The target is the EXLDI protein from Geobacteraceae, possibly just one domain of it.

Target sequence: MPKKTFYLSEDDLAIYEKAKGIAGDSVSSVIMQGLKDYVVKWEMSEFDYNTVQLFEGSEVHPDDVRQGQYFKFVGKLLAEDYREELGVLTINYQLYATRKGKYLLYTALDDEQKGVKTYSKVIKDDVAGLRELNLPPELLAKADKNMPDLFVEVLDI

Starting minibinder: MTEREKILREIVYPEKRIASLEKELAVMEEKAAREGASDSEEKKIAIDRRRLQRFRIRLAESRAAL

Co-folded model of the target and the binder:
């Protein structure tokens, strides 16, 4: 049976000692389940990630001329939603998780009165950053369902 | 504003939006009938139906003002 050793910082050791205090002789099984869950989640996550190409800028009707820039990233769509404001503004939200662990909100605003569509992106490093955007609760609820560890602390052991 | 600019904004633009919405709705409604629709797809269909109605009213009012 091969042995493996892990470096533990002082902070890591504190987490390990808490886990050992709770699990007793079962701490090795708890650690291995955590590693298994991580590997499974990473493998499933990689299958869901794709190259995404989107446009940021404006599109003015009736000529439909675009002014802006296309961009790419590797990501997974977590949620999409639509909203209507005052019966004249339609808003489309697309929330992505990126392969490098960030979040991208893509917003399309369709202003029927002005005849202008506006596309923009906002990139946040974490969930706390997403919460600052005051997004529709339904969008966040859909995202939570599609990203199983959105609110789970991951132990670096 | 020129008469040409008025026609572009009040006739041509609504005509283009109606055609685009009709095409998009036909595709989405056919897919929904065949496979079902998610909650966001249902919202999009409902919003697009209301947009289509608004543009049809706008176009009819603009034509009546000629």
């Amino acid at each position: 049976m091969p042995k493996k050793t892990f470096y533990l910082s002082e902070d890591d050791l504190a987490i390990y000692e808490k886990a050992k205090g709770i699990a007793g002789d079962s701490v090795s099984s708890v650690i291995m389940q955590g590693l298994k869950d991580y590997v499974v989640k990473w493998e499933m996550s990689e299958f869901d990630y794709n190259t995404v190409q989107l446009f940021e800028g404006s599109e003015v009707h009736p000529d439909d001329v675009r002014q802006g820039q296309y961009f790419k990233f590797v990501g997974k769509l977590l949620a999409e939603d639509y909203r209507e404001e005052l019966g004249v503004l339609t808003i489309n939200y697309q929330l992505y998780a990126t392969r490098k662990g960030k979040y991208l909100l893509y917003t399309a605003l369709d202003d029927e009165q002005k005849g202008v569509k506006t596309y923009s992106k906002v990139i946040k490093d974490d969930v706390a950053g997403l919460r600052e955007l005051n997004l529709p609760p339904e969008l966040l609820a859909k995202a939570d369902k599609n990203m199983p560890d959105l609110f789970v602390e991951v132990l670096d052991i | 504003m020129t008469e040409r600019e008025k026609i572009l904004r009040e006739i041509v633009y609504p005509e283009k939006r109606i055609a685009s919405l009709e095409k998009e709705l036909a595709v989405m409604e056919e897919k929904a009938a065949r496979e079902g629709a998610s909650d966001s797809e249902e919202k999009k269909i409902a919003i697009d139906r209301r947009r289509l109605q608004r543009f049809r009213i706008r176009l009819a009012e603009s034509r009546a003002a000629l």

All structures and binding outcomes described here were computed by a prediction model rather than measured.

The first candidate combined Lys16→Val, Lys43→His and Lys44→Thr, and the predicted effect on binding was strongly unfavorable. The three binder lysines had held target Pro62, Asp81/Glu138 and Tyr82, respectively. The variant could not be placed reliably, perhaps because it gave up salt bridges and long side chains together. The starting design remained the parent, meaning the best design so far.

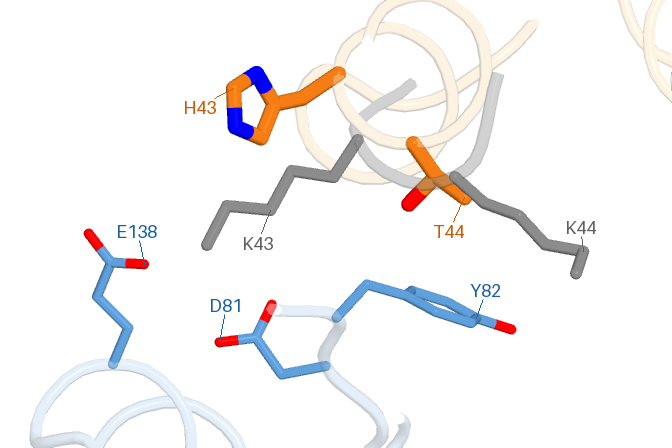
Lys43→His and Lys44→Thr overlaid on the parent's pose near target Asp81, Tyr82 and Glu138, with old side chains gray, new ones orange and target residues blue. The close-ups each come from a single predicted structure, whose polar contacts are dashed; some don't hold up in repeat predictions, and the text doesn't count them.

Following Lys44→Asn, the modelled complex was more stable. Asn44, on the binder's second helix, lay against target Tyr82 just as lysine had, but binder Lys43 and Asp48 gained hydrogen bonds to that tyrosine. The shorter side chain may have let its neighbors settle closer. This became the parent.

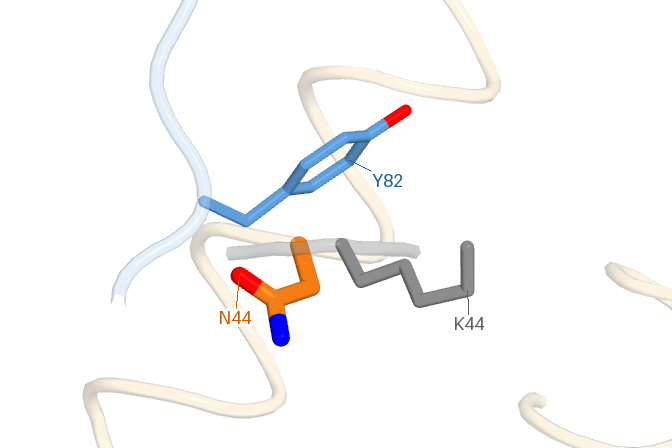
Lys44→Asn beside target Tyr82.

If I had to sum up the prediction for Arg9→Lys with Asn44→Lys in a word, it'd be worse. Binder position 9 lost only a glancing contact with target Gln113. Binder Lys43 lost its bond to the target's Tyr82 backbone and sat near the like-charged Arg83, which suggests that undoing the previous swap contributed.

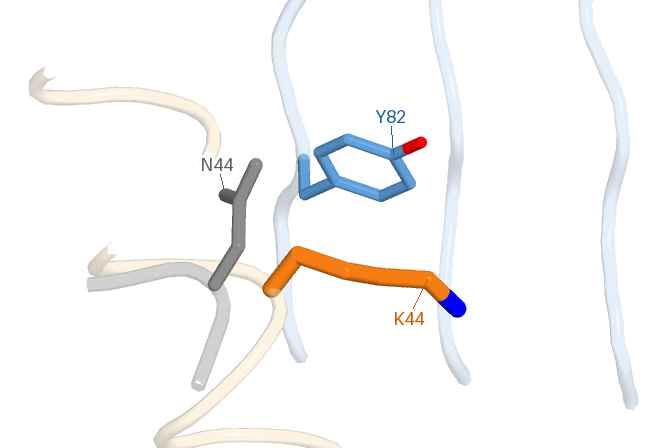
Asn44→Lys beside target Tyr82.

After Lys16→Arg and Ile47→Lys, predicted affinity was much lower, with no dependable binding mode. Binder Ile47 had rested across target strand residues Tyr82, Arg83 and Glu84. A charge may fit that packing site poorly, though neither swap was tested alone.

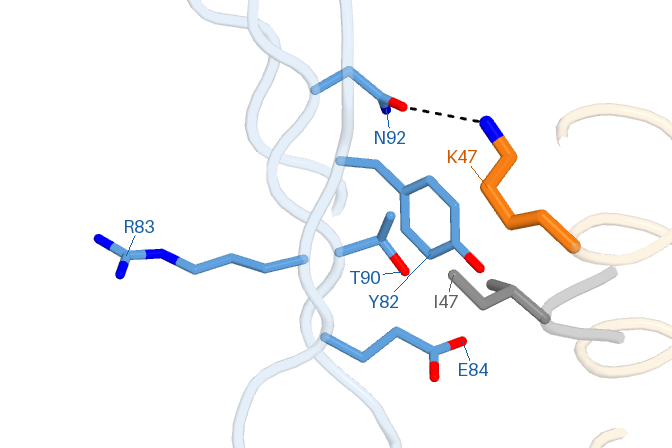
Ile47→Lys among target Tyr82, Arg83, Glu84 and Thr90.

Carrying Val12→Arg, Ser62→Lys and Arg51→Gln, the binder was expected to bind far worse than the parent, and its placement was uncertain. Binder Val12 had touched target Pro62, while binder Ser62 had no steady partner. Glutamine could not keep Arg51's salt bridges to target Asp110 and Glu112, but this candidate could not show whether that mattered.

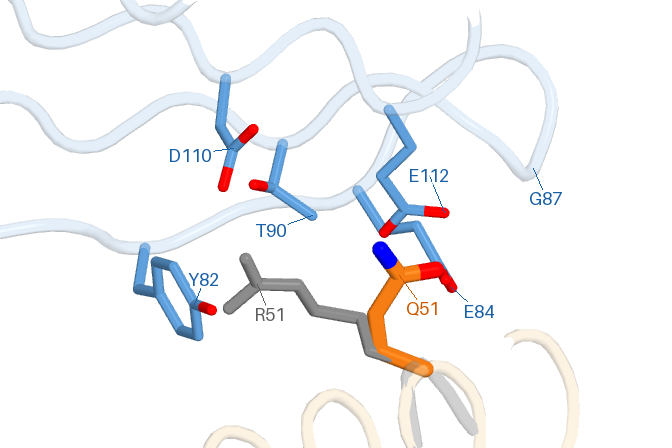
Arg51→Gln overlaid on the parent's pose near target Thr90, Asp110 and Glu112.

Versus the parent, Val12→Arg, Asn44→Lys and Arg51→Gln together were predicted to bind about equally well. Gln51 replaced the salt bridges with hydrogen bonds to target Thr90, Asp110 and Glu112. Binder Ile47 reached that threonine too, possibly offsetting lost hydrogen bonds to target Tyr82. So the previous failure may have involved Lys62, or a need for Lys44 alongside the shared swaps.

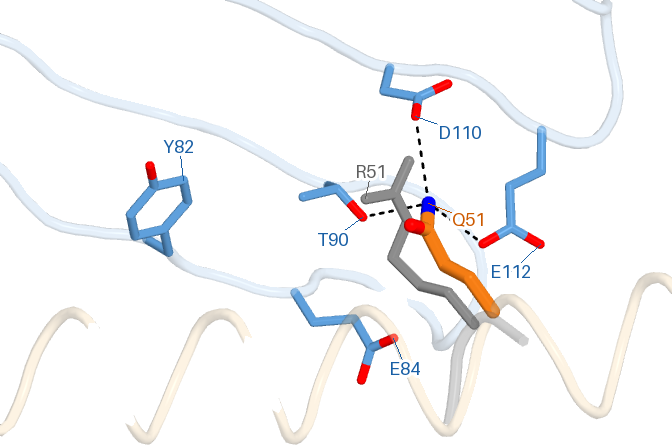
Arg51→Gln near target Tyr82, Thr90, Asp110 and Glu112.

Leu8→Tyr with Arg54→Tyr was evaluated next, and the computed call was strongly unfavorable, with no convincing complex. Binder Leu8 had leaned on target Pro62. Binder Arg54 had bridged target Glu84 and Glu112 and bonded to the Gly87 backbone, a network that a neutral ring is unlikely to reproduce.

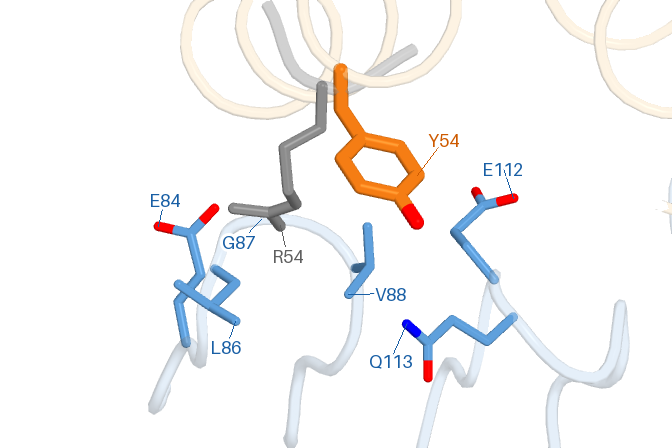
Arg54→Tyr near target Glu84, Gly87, Val88 and Glu112.

Following Arg17→Lys, Asn44→Met and Phe55→Ala, the modelled complex was far less stable and poorly defined. The old residues had contacted target Asp110, Tyr82 and Glu112, respectively. Lysine keeps arginine's charge but changes its salt-bridge geometry, and alanine removes a broad packing surface, so several causes were plausible.

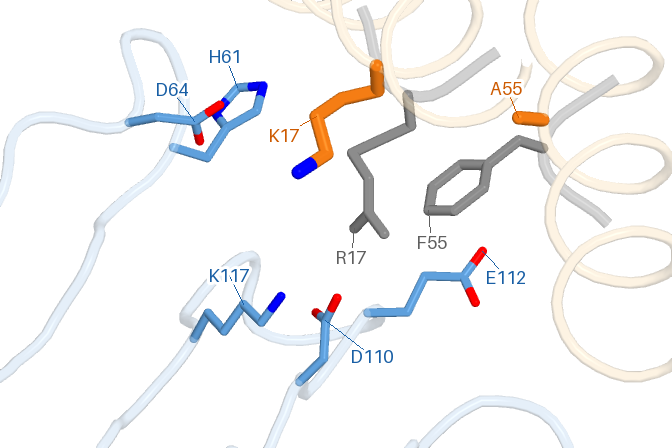
Arg17→Lys and Phe55→Ala near target Asp110, Glu112 and Lys117.

Summing up Lys16→His, Lys43→Asn and Ile47→Asn, I'd call the prediction much worse. No trustworthy arrangement emerged. The swaps altered the contact with target Pro62, removed the charge facing target Asp81 and Glu138, and made a hydrophobic packing residue polar. Any of these could have hurt.

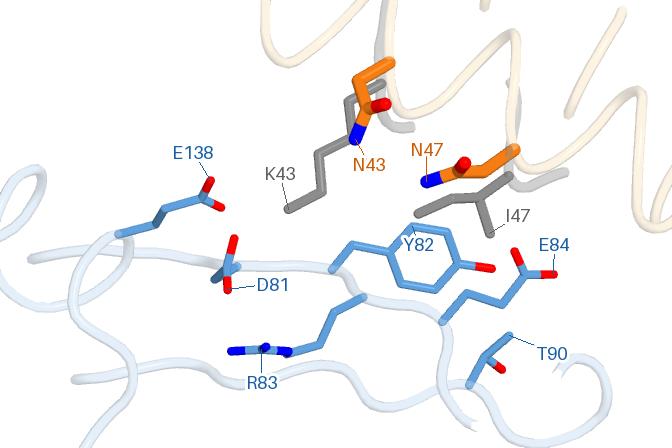
Ile47→Asn and Lys43→Asn overlaid on the parent's pose near target Asp81, Tyr82 and Glu138.

After Leu8→Tyr alone, computed affinity was much lower. Tyr8 only grazed target Pro62, and binder Val12 and Lys16 lost their packing and backbone hydrogen bond, respectively, to that proline. The bulkier ring apparently shifted the first helix along the target loop, and new contacts elsewhere did not compensate.

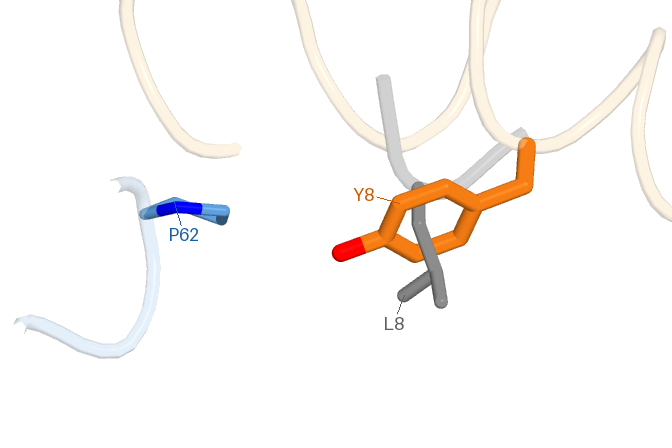
Leu8→Tyr beside target Pro62.

Carrying Arg50→Phe, the binder was predicted to bind far worse than the parent and could not be docked with confidence. Arg50 had formed a salt bridge with target Glu84. Phenylalanine offers a carboxylate neither charge nor a hydrogen bond donor, which probably explains the loss.

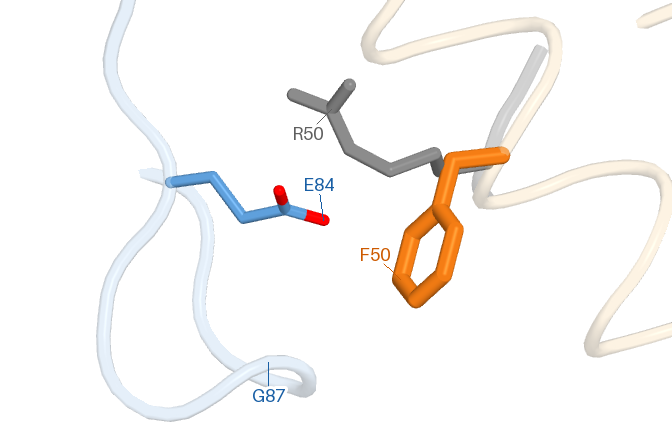
Arg50→Phe overlaid on the parent's pose near target Glu84 and Gly87.

Versus the parent, Arg17→Glu, Arg51→Gln and Ile57→Thr gave far weaker predicted binding and no reliable structure. Both arginines had paired with target Asp110, whereas binder Ile57 had no lasting contact. Since Gln51 had been tolerated once, I'd suspect repulsion between binder Glu17 and that aspartate.

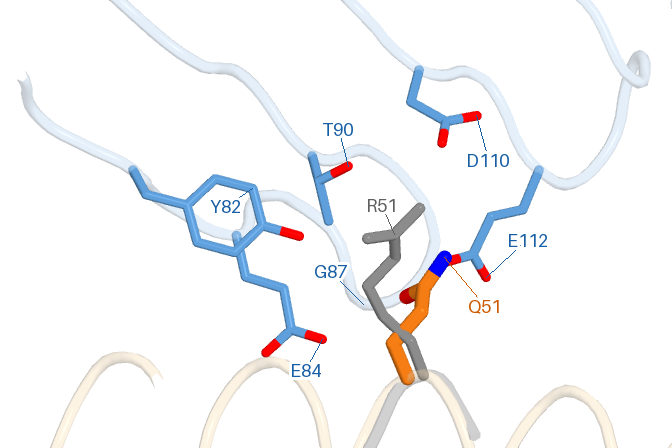
Arg51→Gln overlaid on the parent's pose beside target Asp110 and Glu112.

Leu8→Gly with Arg50→Gln was evaluated, and the predicted effect was strongly unfavorable, leaving the binding mode unresolved. Glycine removed the side chain touching target Pro62 and tends to loosen helices, while glutamine removed the charge paired with target Glu84. Either might have been enough.

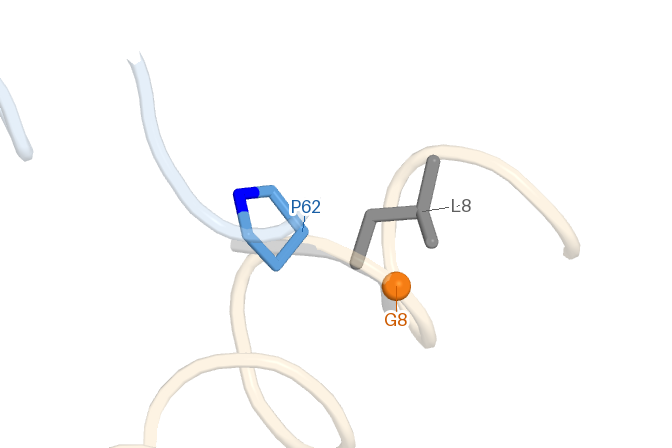
Leu8→Gly overlaid on the parent's pose beside target Pro62.

Following Ile47→Glu, the computed complex was far less stable, with no credible placement. The swap put an acid where isoleucine had covered target Tyr82, Arg83 and Glu84. Candidates containing lysine or asparagine here had also fared badly, so a need for nonpolar packing fits better than charge repulsion alone.

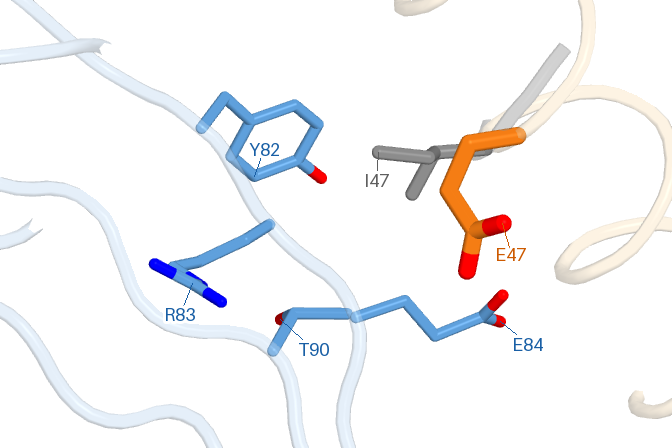
Ile47→Glu overlaid on the parent's pose near target Tyr82, Arg83 and Glu84.

In a word, the prediction for Ser40→Thr, Asn44→Lys and Arg51→Gln was better. Thr40 kept serine's hydrogen bond to target Lys142, added one to the target's Glu80 backbone, and nestled against Glu80 and Tyr82, plausibly helped by its extra methyl group. Binder Gln51 again bonded to target Thr90, Asp110 and Glu112. All three swaps passed into the new parent.

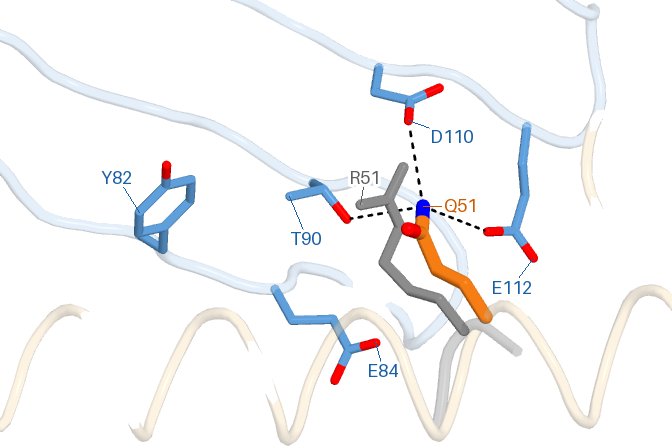
Arg51→Gln among target Tyr82, Thr90, Asp110 and Glu112.

After Val12→Arg, predicted affinity was about the same, so the parent stayed. Where valine had only brushed target Pro62, arginine packed against it and paired with target Asp63. Losses elsewhere, including binder Tyr13's bond to the target's Glu112 backbone, may have cancelled the gain. Only Thr40 separated this candidate from the earlier neutral triple swap, which points to threonine as the useful change in the parent.

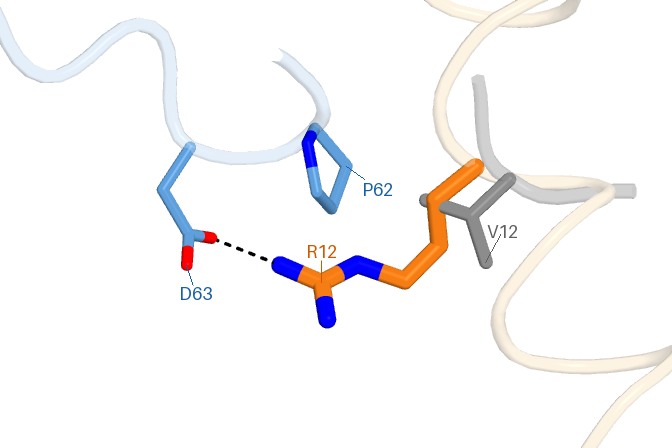
Val12→Arg near target Pro62 and Asp63.

Carrying Arg9→Glu and Pro14→Ala, the binder was expected to bind better than the parent, and replaced it. Direct contacts hardly explain this: neither old residue had a steady partner, and only Glu9 now skimmed target His61. Binder Lys16, however, left target Pro62 for a hydrogen bond to His61 and a salt bridge with Asp64. Removing a proline may have regularized the first helix, but the swaps were not separated.

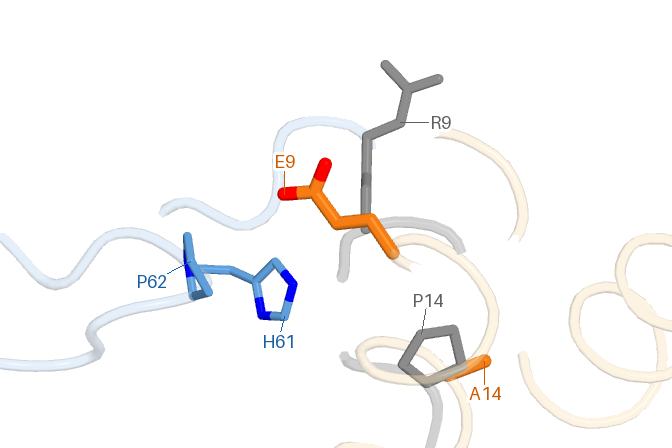
Arg9→Glu and Pro14→Ala with target His61 and Pro62.

For Tyr13→Ala with Lys43→Trp, modelled binding versus the parent was far worse, and the complex was ill defined. Alanine removed the ring lying against target His61 and Gly115, along with its bond to the Glu112 backbone. Tryptophan could not keep the salt bridge to target Asp81. Both losses may have counted.

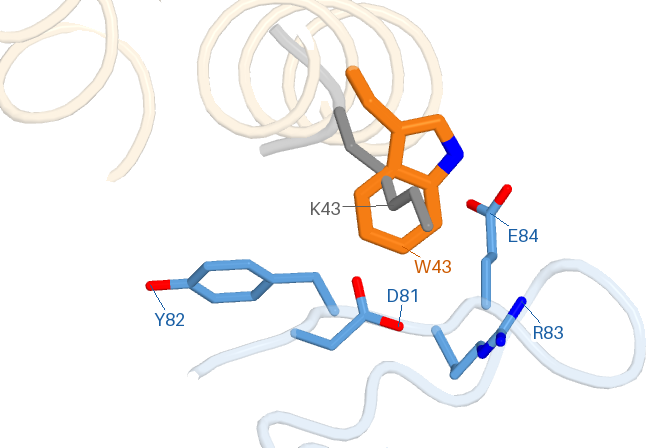
Lys43→Trp overlaid on the parent's pose near target Asp81 and Tyr82.

Lys16→Arg with Arg58→Glu was evaluated, and the computed call was strongly unfavorable. Arg16 traded target His61 and Asp64 for Pro62 and Asp63, while binder position 58 lost its bond to the target's Glu112 backbone. Binder Tyr13 also lost its bond there, and binder Arg17 its salt bridge to target Asp110, suggesting a wider shift.

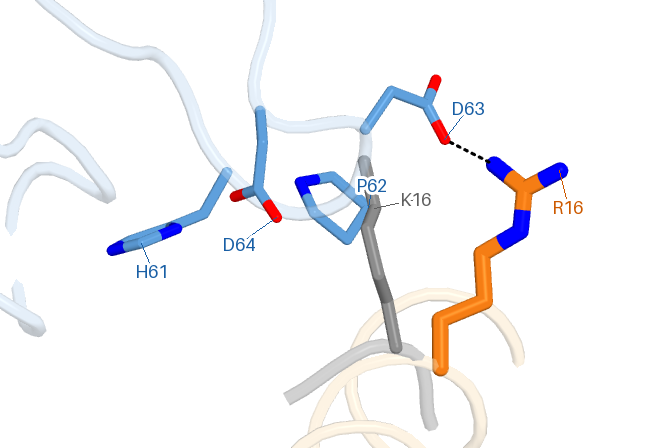
Lys16→Arg near target His61, Pro62, Asp63 and Asp64.

The best design overall carried Arg9→Glu, Pro14→Ala, Ser40→Thr and Arg51→Gln, with position 44 back at lysine. It was predicted to bind far better than the start, with a confidently modelled interface.

Final sequence: MTEREKILEEIVYAEKRIASLEKELAVMEEKAAREGASDTEEKKIAIDRRQLQRFRIRLAESRAAL

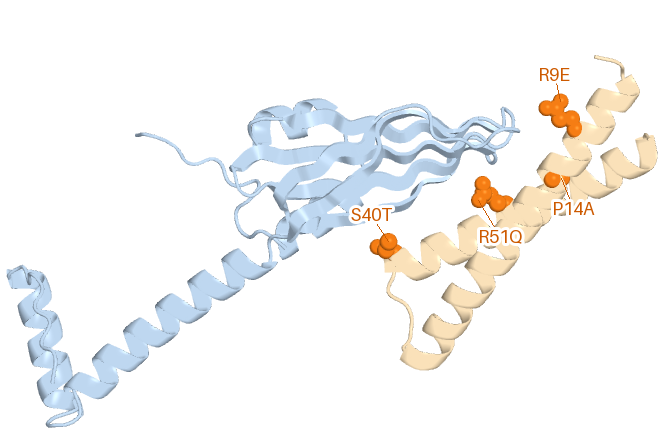
The final complex, with the target pale blue, the binder pale orange and side chains that differ from the start as orange spheres.

The predictions favored a binder that meets this target's acids with positive side chains: Lys16 for target Asp64, Arg17 for target Asp110, Lys43 for target Asp81, Arg50 for target Glu84, and Arg54 for target Glu84 and Glu112. Of these, only Arg50 was tested alone. Position 51 could manage with glutamine's neutral hydrogen bonds.

For packing, they favored hydrophobic Ile47 on the target strand and threonine at binder position 40, with lysine or asparagine at 44 depending on context. Binder Tyr13 and Phe55 supplied aromatic surfaces against the target loops, and binder Arg58 a hydrogen bond to the backbone there. The first helix did best with leucine at 8 and the Glu9/Ala14 pair.

The clearest things to avoid were an acid at binder position 47, phenylalanine at 50 and tyrosine at 8. Combined swaps also argued, less directly, against other polar residues at 47, acids at 17 or 58, and stripping the rings from 13 or 55.